Reshaping a nanobody against a CZB domain-containing protein

A tyrosine stands out from a helix of our target, its broad ring flanked by methionine and leucine side chains. The target is a CZB domain-containing protein from Gammaproteobacteria, possibly just one domain of it, and our binder is a nanobody. We have no binding measurements, so every structure and outcome here is a computed prediction.

Here is the target: MDHVVWKMDVYRVMLGLSNKSPEDFADHTMCRLGKWYYEGEGNNKYTSFSAFKKLEKPHAEVHRNGLAALNANLEGDKQTAAHHLALMEAASFEVVEQLSQLSHQIAGEVSLSKNHTELF

And here is the starting nanobody: QVQLQESGGGLVQAGGSLRLSCAASGRTLSTDTVAWFRQTPGKEREFVAAILAGGGITLYADSVKGRLTISRGNAKNTVSLQMNVLKPDDTAVYYCAALGGYSLSDVLYWGQGTQVTVSS

This is the structural model for those sequences.
């Protein structure tokens, strides 16, 4: 999942393993998940699913809090950075949950469509 | 009062495997970011792998990626480093460290180290 790779880069900066600046991090609309959601196959096929609709907020919160943690880190404010990392993780968990629920809802719709076809 | 103790080091032939363990007393490792470092004589300690607090996210140095796996034994208050396909260049003293936050420069406690020697 691309937000996981994005999040890993945040942790690489926090640990001191990367010098990437906050400006080098894509916002939630420009990462691969964001492009899928707003412009791609997700937007074309899945907008009617409740799990799809529920992805937007937590996905945006991953990026917002990751950036907030990076900015706090630049200021040397370890407590604020840790707070935002915790919020980023909670949002990331919700993204994973909604992607899992979306897969379940898609499978349920495929099953219903198959059953409807078989009635013919 | 707080002590970290590494174990599992030893002599192994190139291509072989070892499993290192870090056990803590006086502190619960399950809520810490825990990192492994290694050091050869005359060089500074080098980052090897980390497992982050809260989420079990893992990070690796490029030199060991794909060969080493860090994991938690939360019920045992331990962190392990599985080392596969060992190379002579992996010969070093391996240290575990408990971090106060998410920065490798913020080590609260170091272990005493365990020697790993990889013969060609």
């Amino acid at each position: 999942m691309d937000h996981v790779v994005w999040k890993m880069d945040v942790y690489r900066v926090m640990l001191g393993l990367s010098n990437k600046s906050p400006e080098d991090f894509a916002d939630h609309t420009m990462c691969r998940l964001g492009k899928w959601y707003y412009e791609g196959e997700g937007n074309n096929k899945y907008t009617s699913f409740s799990a799809f609709k529920k992805l937007e907020k937590p996905h945006a919160e991953v990026h917002r809090n990751g950036l907030a943690a990076l900015n706090a880190n630049l200021e040397g404010d370890k407590q604020t950075a840790a707070h935002h990392l915790a919020l980023m993780e909670a949002a990331s968990f919700e993204v994973v949950e909604q992607l899992s629920q979306l897969s379940h809802q898609i499978a349920g719709e495929v099953s219903l469509s198959k059953n409807h076809t078989e009635l013919f | 009062q707080v002590q970290l103790q590494e174990s599992g080091g030893g002599l192994v032939q190139a291509g072989g495997s070892l499993r290192l363990s870090c056990a803590a007393s006086g502190r619960t490792l399950s809520t810490d970011t825990v990192a492994w470092f290694r050091q050869t004589p005359g060089k500074e300690r080098e980052f090897v792998a980390a497992i982050l607090a809260g989420g079990g996210i893992t990070l690796y140095a490029d030199s060991v990626k794909g060969r080493l796996t860090i994991s938690r034994g939360n019920a045992k208050n331990t962190v392990s480093l599985q080392m596969n396909v060992l190379k002579p260049d992996d010969t070093a003293v391996y240290y575990c460290a408990a971090l106060g936050g998410y920065s490798l420069s913020d080590v609260l406690y170091w272990g005493q180290g365990t020697q790993v020697t990889v013969s060609s």

Numbering is sequential along each chain, without an antibody scheme. Our tyrosine is the target's Tyr11. The binder's CDR2 meets it with Leu52, Ile57 and Leu59, which between them also cover the target's Met8 and Leu15. From CDR3, Tyr102 and Leu104 hydrogen-bond to the backbone of that Leu15, and Asp106 pairs with the target's Lys78. The binder's framework residue Phe47 rests on the target's Leu17. Each mutant is built on the running best, initially this design, and compared with it.

1. Per the model, Leu59Lys probably impairs recognition of the target severely. The CDR2 leucine lies against the target's Met8, Tyr11 and Leu15, while the lysine mutant finds no reliable pose. A charge is likely costly among these oily side chains.

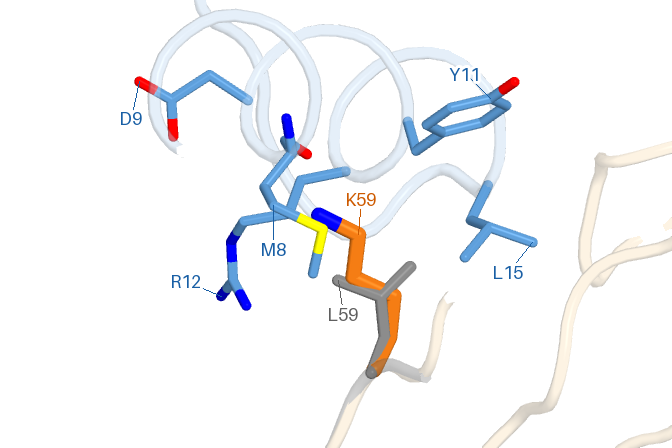
Leu59Lys overlaid on the earlier pose near the target's Met8, Tyr11, Arg12 and Leu15, with the old side chain gray, the new one orange and target residues blue. In every panel, a dashed line is a polar contact in that particular model; some don't hold up in repeat predictions, and the text doesn't count them.

2. Consider Ile57Ser. Relative to the running best, predicted affinity is lowered. The CDR2 isoleucine leans on the target's Tyr11; with serine, the model cannot place the binder with confidence. A small polar side chain presumably covers the ring poorly.

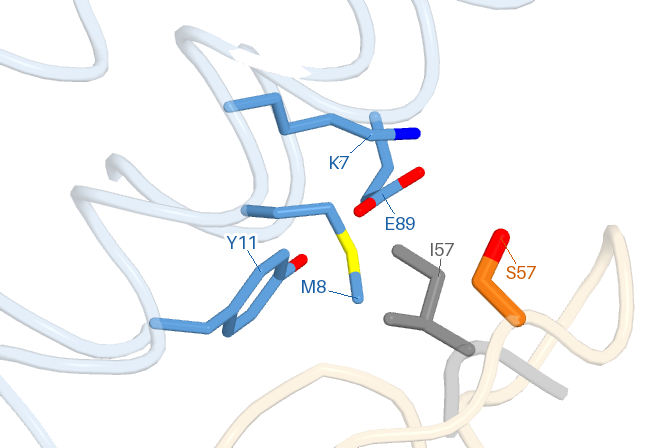
Ile57Ser with the target's Lys7, Met8, Tyr11 and Glu89.

3. Next is the binder carrying Leu59Glu + Tyr102Arg, which underperforms the running best in predicted binding. Both original residues touch the target's Tyr11, and Tyr102 also reaches its Leu85. With two charges in their place, no dependable pose emerges. Either could be responsible, though position 59 has now fared badly with both signs of charge.

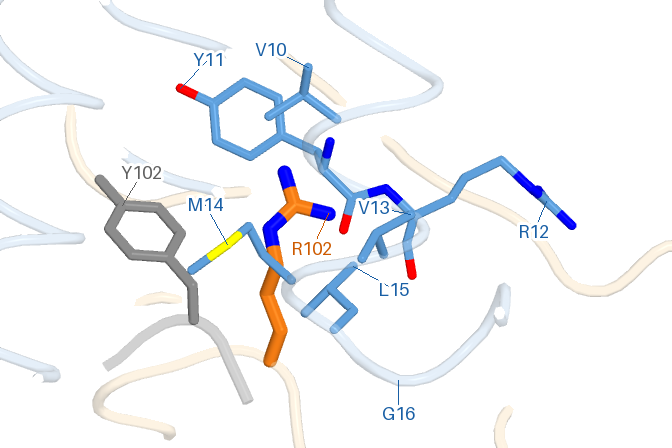
Tyr102Arg overlaid on the earlier pose, beside the target's stretch from Val10 to Gly16.

4. Due to Leu52Met, the modelled interaction is reinforced. Methionine touches the same target residues as leucine, Tyr11 and Leu15, but its unbranched, flexible chain may fit them more comfortably. Meanwhile the binder's Tyr102 leaves Tyr11 for the target's Lys78 and Ala81 and hydrogen-bonds to its Asn73, and the Asp106 salt bridge drops out. We carry Met52 forward.

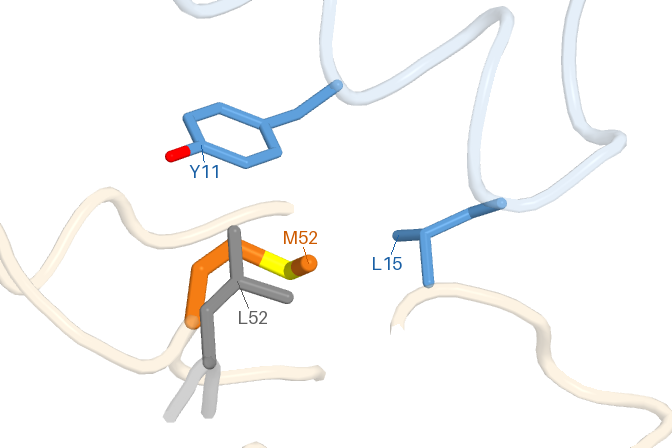
Leu52Met with the target's Tyr11 and Leu15.

5. According to the model, Tyr102Met + Ser103Leu probably does great harm to recognition. In CDR3, Tyr102 sits against the target's Met14, Lys78, Ala81 and Leu85, while Ser103 only grazes its Met14 and Leu15. The mutant has no convincing pose. Losing the ring and its hydroxyl, or crowding the neighbouring position, could each explain that.

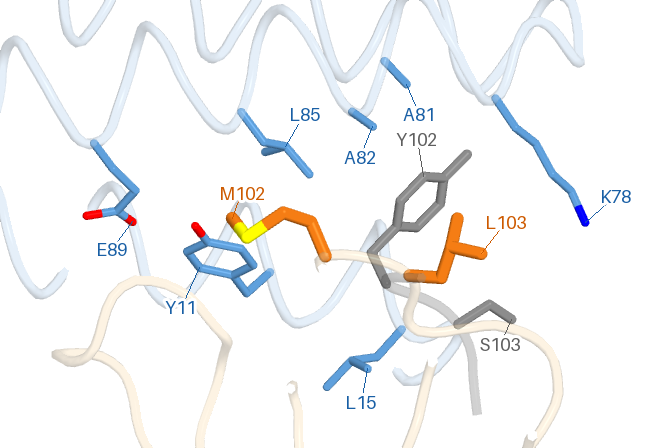
Tyr102Met + Ser103Leu overlaid on the earlier pose, with target residues including Tyr11, Leu15, Lys78 and Leu85.

6. Take Met52Phe + Tyr102Trp. Predicted affinity falls far below that of the running best. Phe52 still meets the target's Tyr11 and Leu15. Trp102 keeps the target's Met14 and Leu85 and adds Ala82, but gives up Lys78, Ala81 and the bond to Asn73. The binder's Leu59 loses the target's Leu15, although its Phe47 and Ala50 gain it. The bulkier rings may fit awkwardly, but we cannot separate their effects.

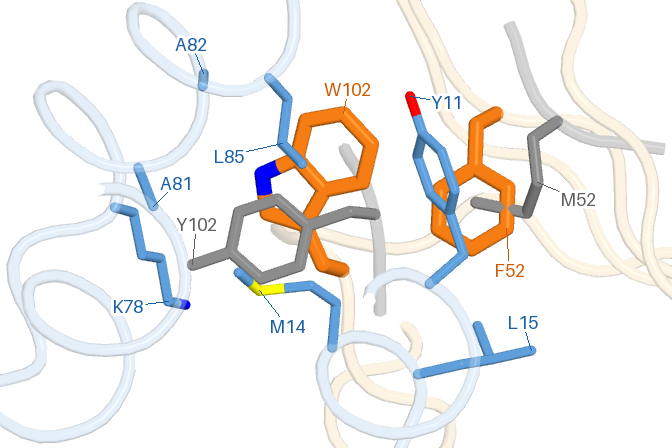
Met52Phe + Tyr102Trp with target residues including Tyr11, Met14, Leu15 and Leu85.

7. Here the binder carries Thr33Val, and it falls well short of the running best in modelled binding. Neither side chain at this CDR1 position holds a steady contact with the target. Yet the binder's Tyr102 loses the target's Asn73, Lys78 and Ala81. The effect seems indirect, perhaps passing through the arrangement of the loops.

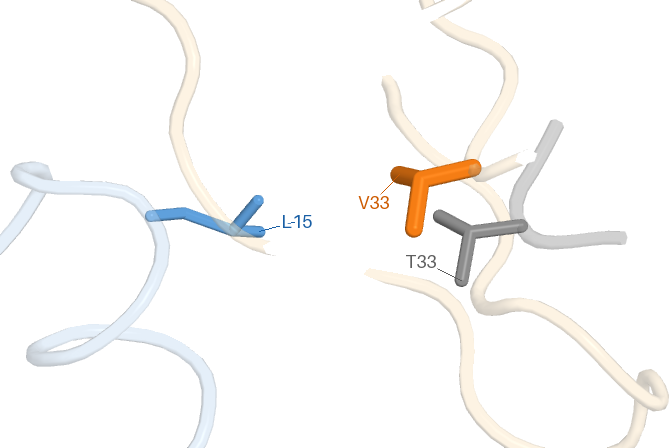
Thr33Val with the target's Leu15.

8. With Gly100Ser, the predicted interaction is undermined. This CDR3 position makes no lasting contact before or after, but the pose shifts. The binder's Met52 comes off the target's Leu15 and its Tyr102 off Met14. New contacts, including a salt bridge from the binder's Asp62 to the target's Arg12, apparently do not compensate. Glycine may allow a loop shape that serine resists.

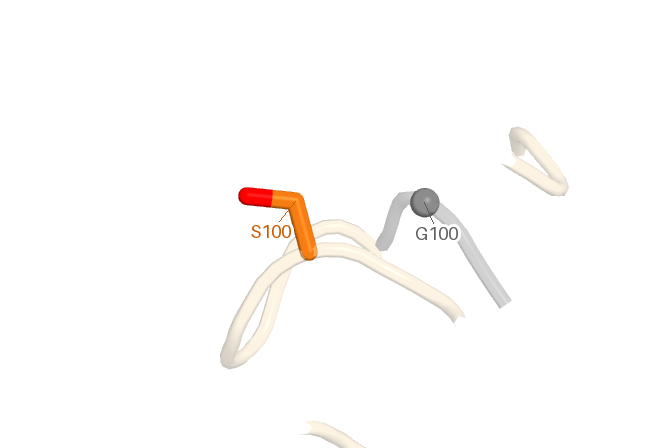
Gly100Ser, with no target residue near enough to draw.

9. Per the model, Leu99Pro + Leu104Asp probably impairs recognition drastically. In CDR3, Leu99 just brushes the target's Leu15, whereas Leu104 nestles against Leu15 and Leu17. No trustworthy pose remains. Proline could distort the loop, and aspartate brings a charge to two target leucines; either might be enough.

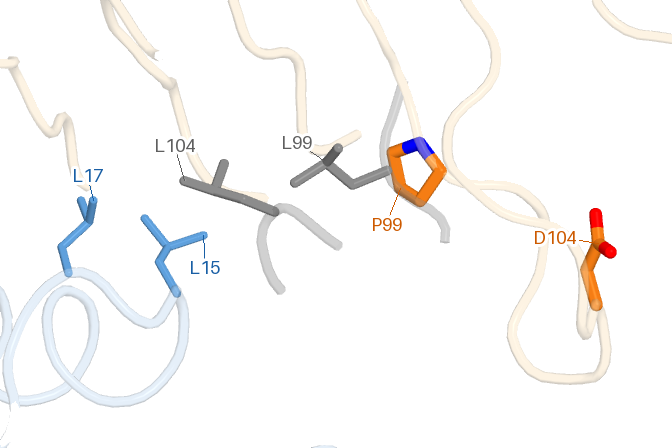
Leu99Pro + Leu104Asp overlaid on the earlier pose, with the target's Leu15 and Leu17.

10. Consider Ala50Trp + Ser103Val. Against the running best, computed affinity is lowered. In CDR2, alanine hardly reaches the target's Leu15, while tryptophan presses on both Tyr11 and Leu15. Val103 stays marginal, like the serine. However, the binder's Met52 loses the target's Leu15 and its Leu104 loses Leu17, suggesting that the added bulk displaces existing packing.

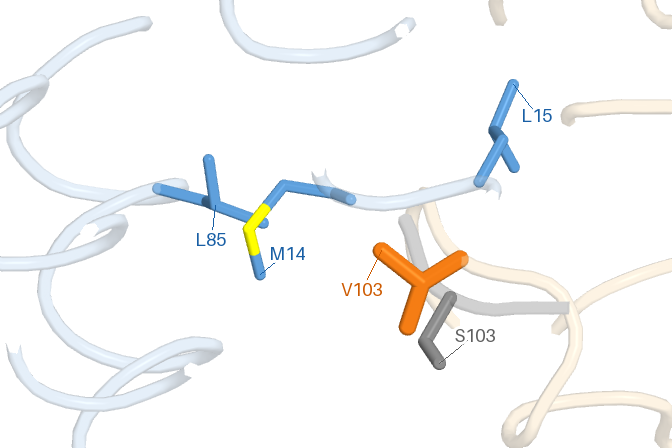
Ser103Val, with the old binder overlaid on the new pose, near the target's Met14, Leu15 and Leu85.

11. Now the binder carries Asp32Ser + Ala53Pro, and it outperforms the running best in predicted binding. Position 32 in CDR1 has no steady contact either way, and position 53 in CDR2 loses a faint touch on the target's Tyr11. The binder's Tyr102 returns to Tyr11 and gains the target's Ala82, leaving Asn73, Lys78 and Ala81. Proline may stiffen CDR2, or removing a charge may help, but neither change is isolated. We keep both.

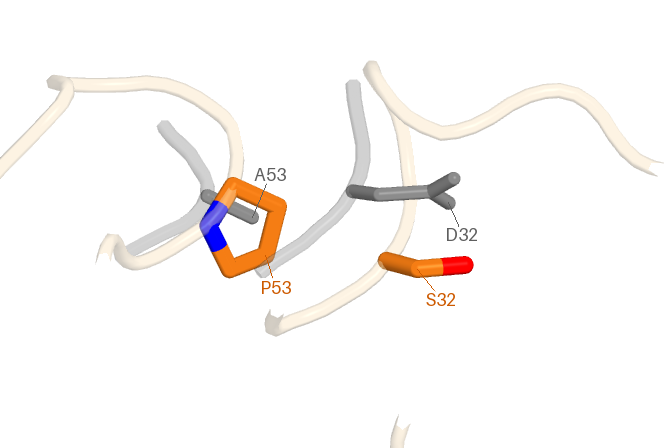
Asp32Ser + Ala53Pro, with no target residue close enough to show.

12. Owing to Tyr102Phe + Asp106Ser, the modelled interaction is badly weakened. Phenylalanine preserves the tyrosine's packing on the target's Tyr11, Met14, Ala82 and Leu85, and its backbone bond to Leu15. Serine forfeits the salt bridge to the target's Lys78, which the running best has regained. That is the visible loss, but mutant 4 improved without this bridge, so the missing tyrosine hydroxyl may matter too.

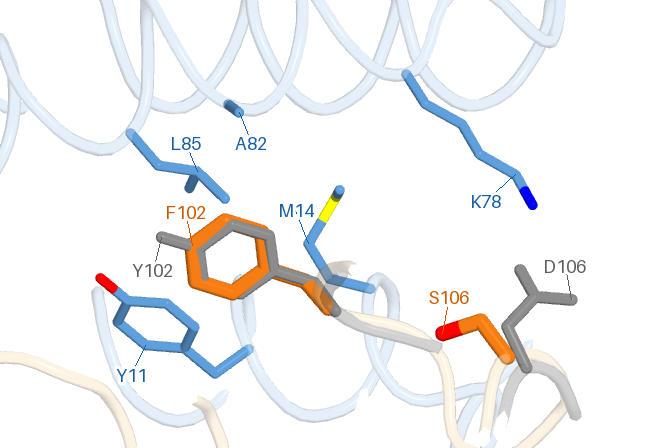
Tyr102Phe + Asp106Ser with the target's Tyr11, Met14, Lys78, Ala82 and Leu85.

13. In the model, Leu59Phe + Tyr102Gly probably damages recognition heavily. Leu59 now lies against the target's Met8, Tyr11 and Arg12, and Tyr102 spans Tyr11, Met14, Ala82 and Leu85. The mutant's placement is uncertain. Glycine removes that whole ring, a plausible cause, so we cannot judge phenylalanine at 59 by itself.

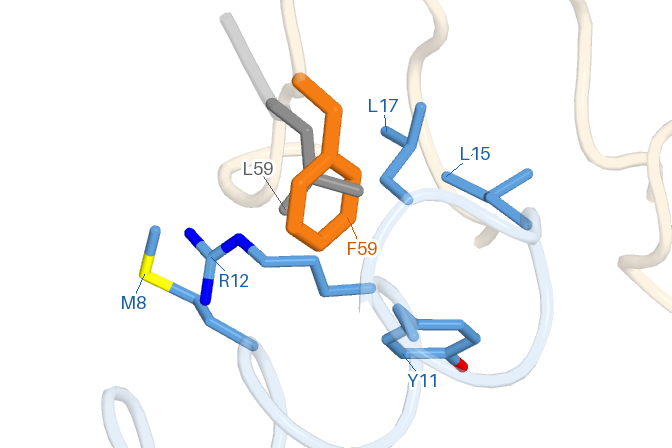
Leu59Phe with the target's Met8, Tyr11, Arg12, Leu15 and Leu17.

14. Take Ile57Phe + Ser103Leu. Predicted affinity drops sharply. Phe57 keeps the isoleucine's contacts with the target's Lys7, Met8 and Tyr11 and extends to Val4, while Leu103 only skims the target's Met14 and Lys78. The binder's Lys65 moves away from the like charge of the target's Arg12, but Tyr102 loses its backbone bond to the target's Leu15. That bond may be worth more than the extra reach.

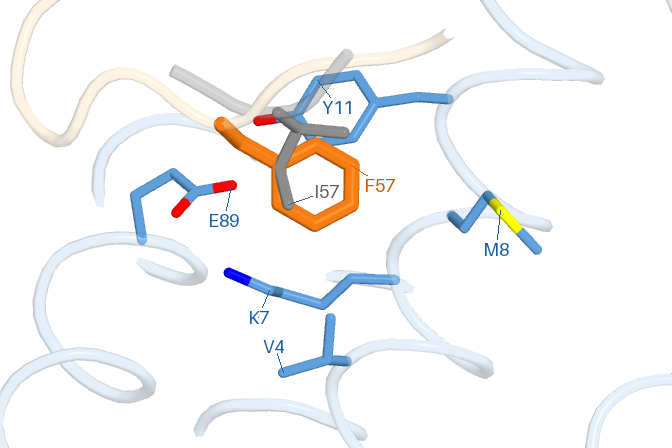
Ile57Phe with the target's Val4, Lys7, Met8, Tyr11 and Glu89.

15. Here is the binder with Leu99Glu, which trails the running best by a wide margin in predicted binding. The leucine has only glancing contact with the target's Leu15, yet glutamate leaves no credible pose. Since the mutant with proline here also fared badly, this leucine may support the shape of CDR3.

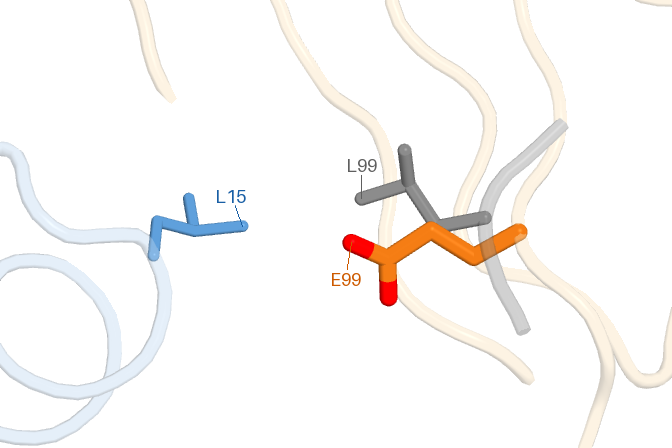
Leu99Glu overlaid on the earlier pose, with the target's Leu15.

16. Due to Gly55Met + Asp106Glu, the computed interaction is greatly undermined. The CDR2 glycine scarcely meets the target's Glu89, whereas methionine reaches its Ser92, Phe93 and Val96. Glu106 retains the salt bridge to the target's Lys78 and adds packing there. These contacts do not explain the decline; replacing a loop glycine might introduce strain.

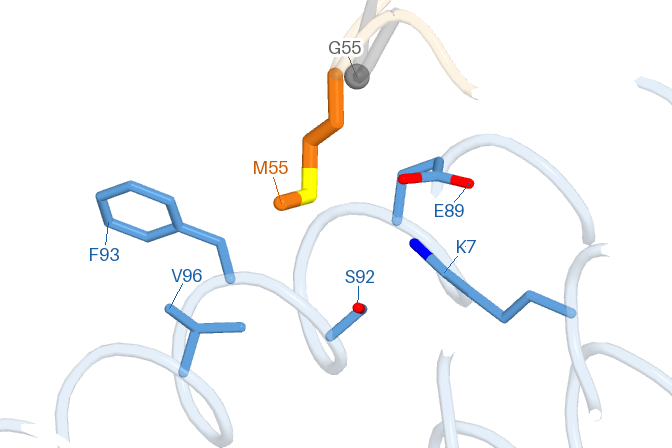
Gly55Met with the target's Lys7, Glu89, Ser92, Phe93 and Val96.

17. Per the model, Thr33Val + Leu108Asp probably enhances recognition of the target. Valine, like threonine in the running best, just grazes the target's Leu15, and position 108 in CDR3 has no steady contact as either residue. The contacts offer no explanation. Thr33Val alone did poorly in mutant 7, so its effect may depend on Asp108 or on the changes kept since. We carry both forward.

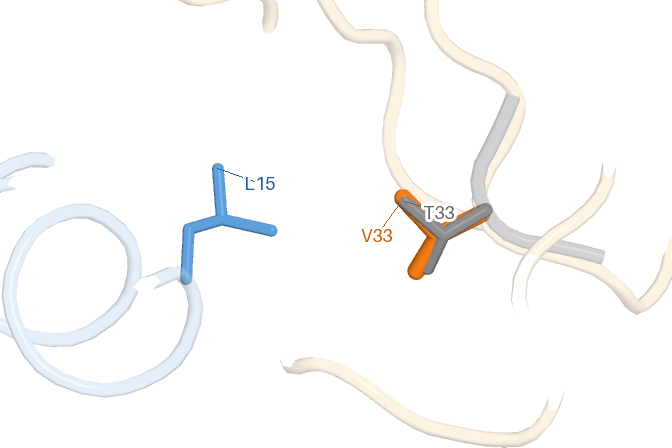
Thr33Val beside the target's Leu15.

That mutant is our best overall, combining Asp32Ser + Thr33Val + Leu52Met + Ala53Pro + Leu108Asp. Its predicted binding is far better than the starting design's, although the model is only moderately confident of the interface.

Here is its sequence: QVQLQESGGGLVQAGGSLRLSCAASGRTLSTSVVAWFRQTPGKEREFVAAIMPGGGITLYADSVKGRLTISRGNAKNTVSLQMNVLKPDDTAVYYCAALGGYSLSDVDYWGQGTQVTVSS

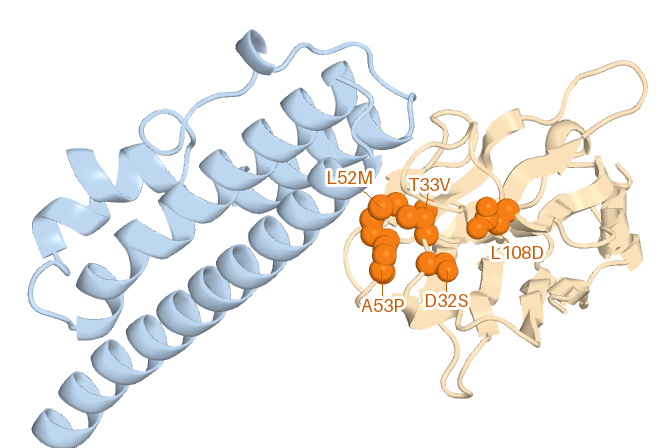
The whole final complex, with the target pale blue, the binder pale orange and the side chains that differ from the start as orange spheres.

So what does this target want? The predictions favor a hydrophobic cover for its Tyr11 and Leu15, with methionine at binder position 52, isoleucine at 57 and leucine at 59. They favor tyrosine at 102, lying against the target's Tyr11, Met14, Ala82 and Leu85, and leucine at 104, which joins Phe47 on the target's Leu17. The best design also keeps the backbone bonds from 102 and 104 to the target's Leu15, and pairs Asp106 with its Lys78. Tyr102, Leu104 and Asp106 were only replaced alongside other changes, so their individual worth is less certain.

The predictions disfavor charge at binder positions 59 and 99, and serine at 57 or 100. Mutants that added bulk around the core also lost ground, even when they gained contacts. Apart from Met52, the changes we keep hardly touch the target, so the modelled gains seem to come from preserving the hydrophobic core while adjusting the loops around it.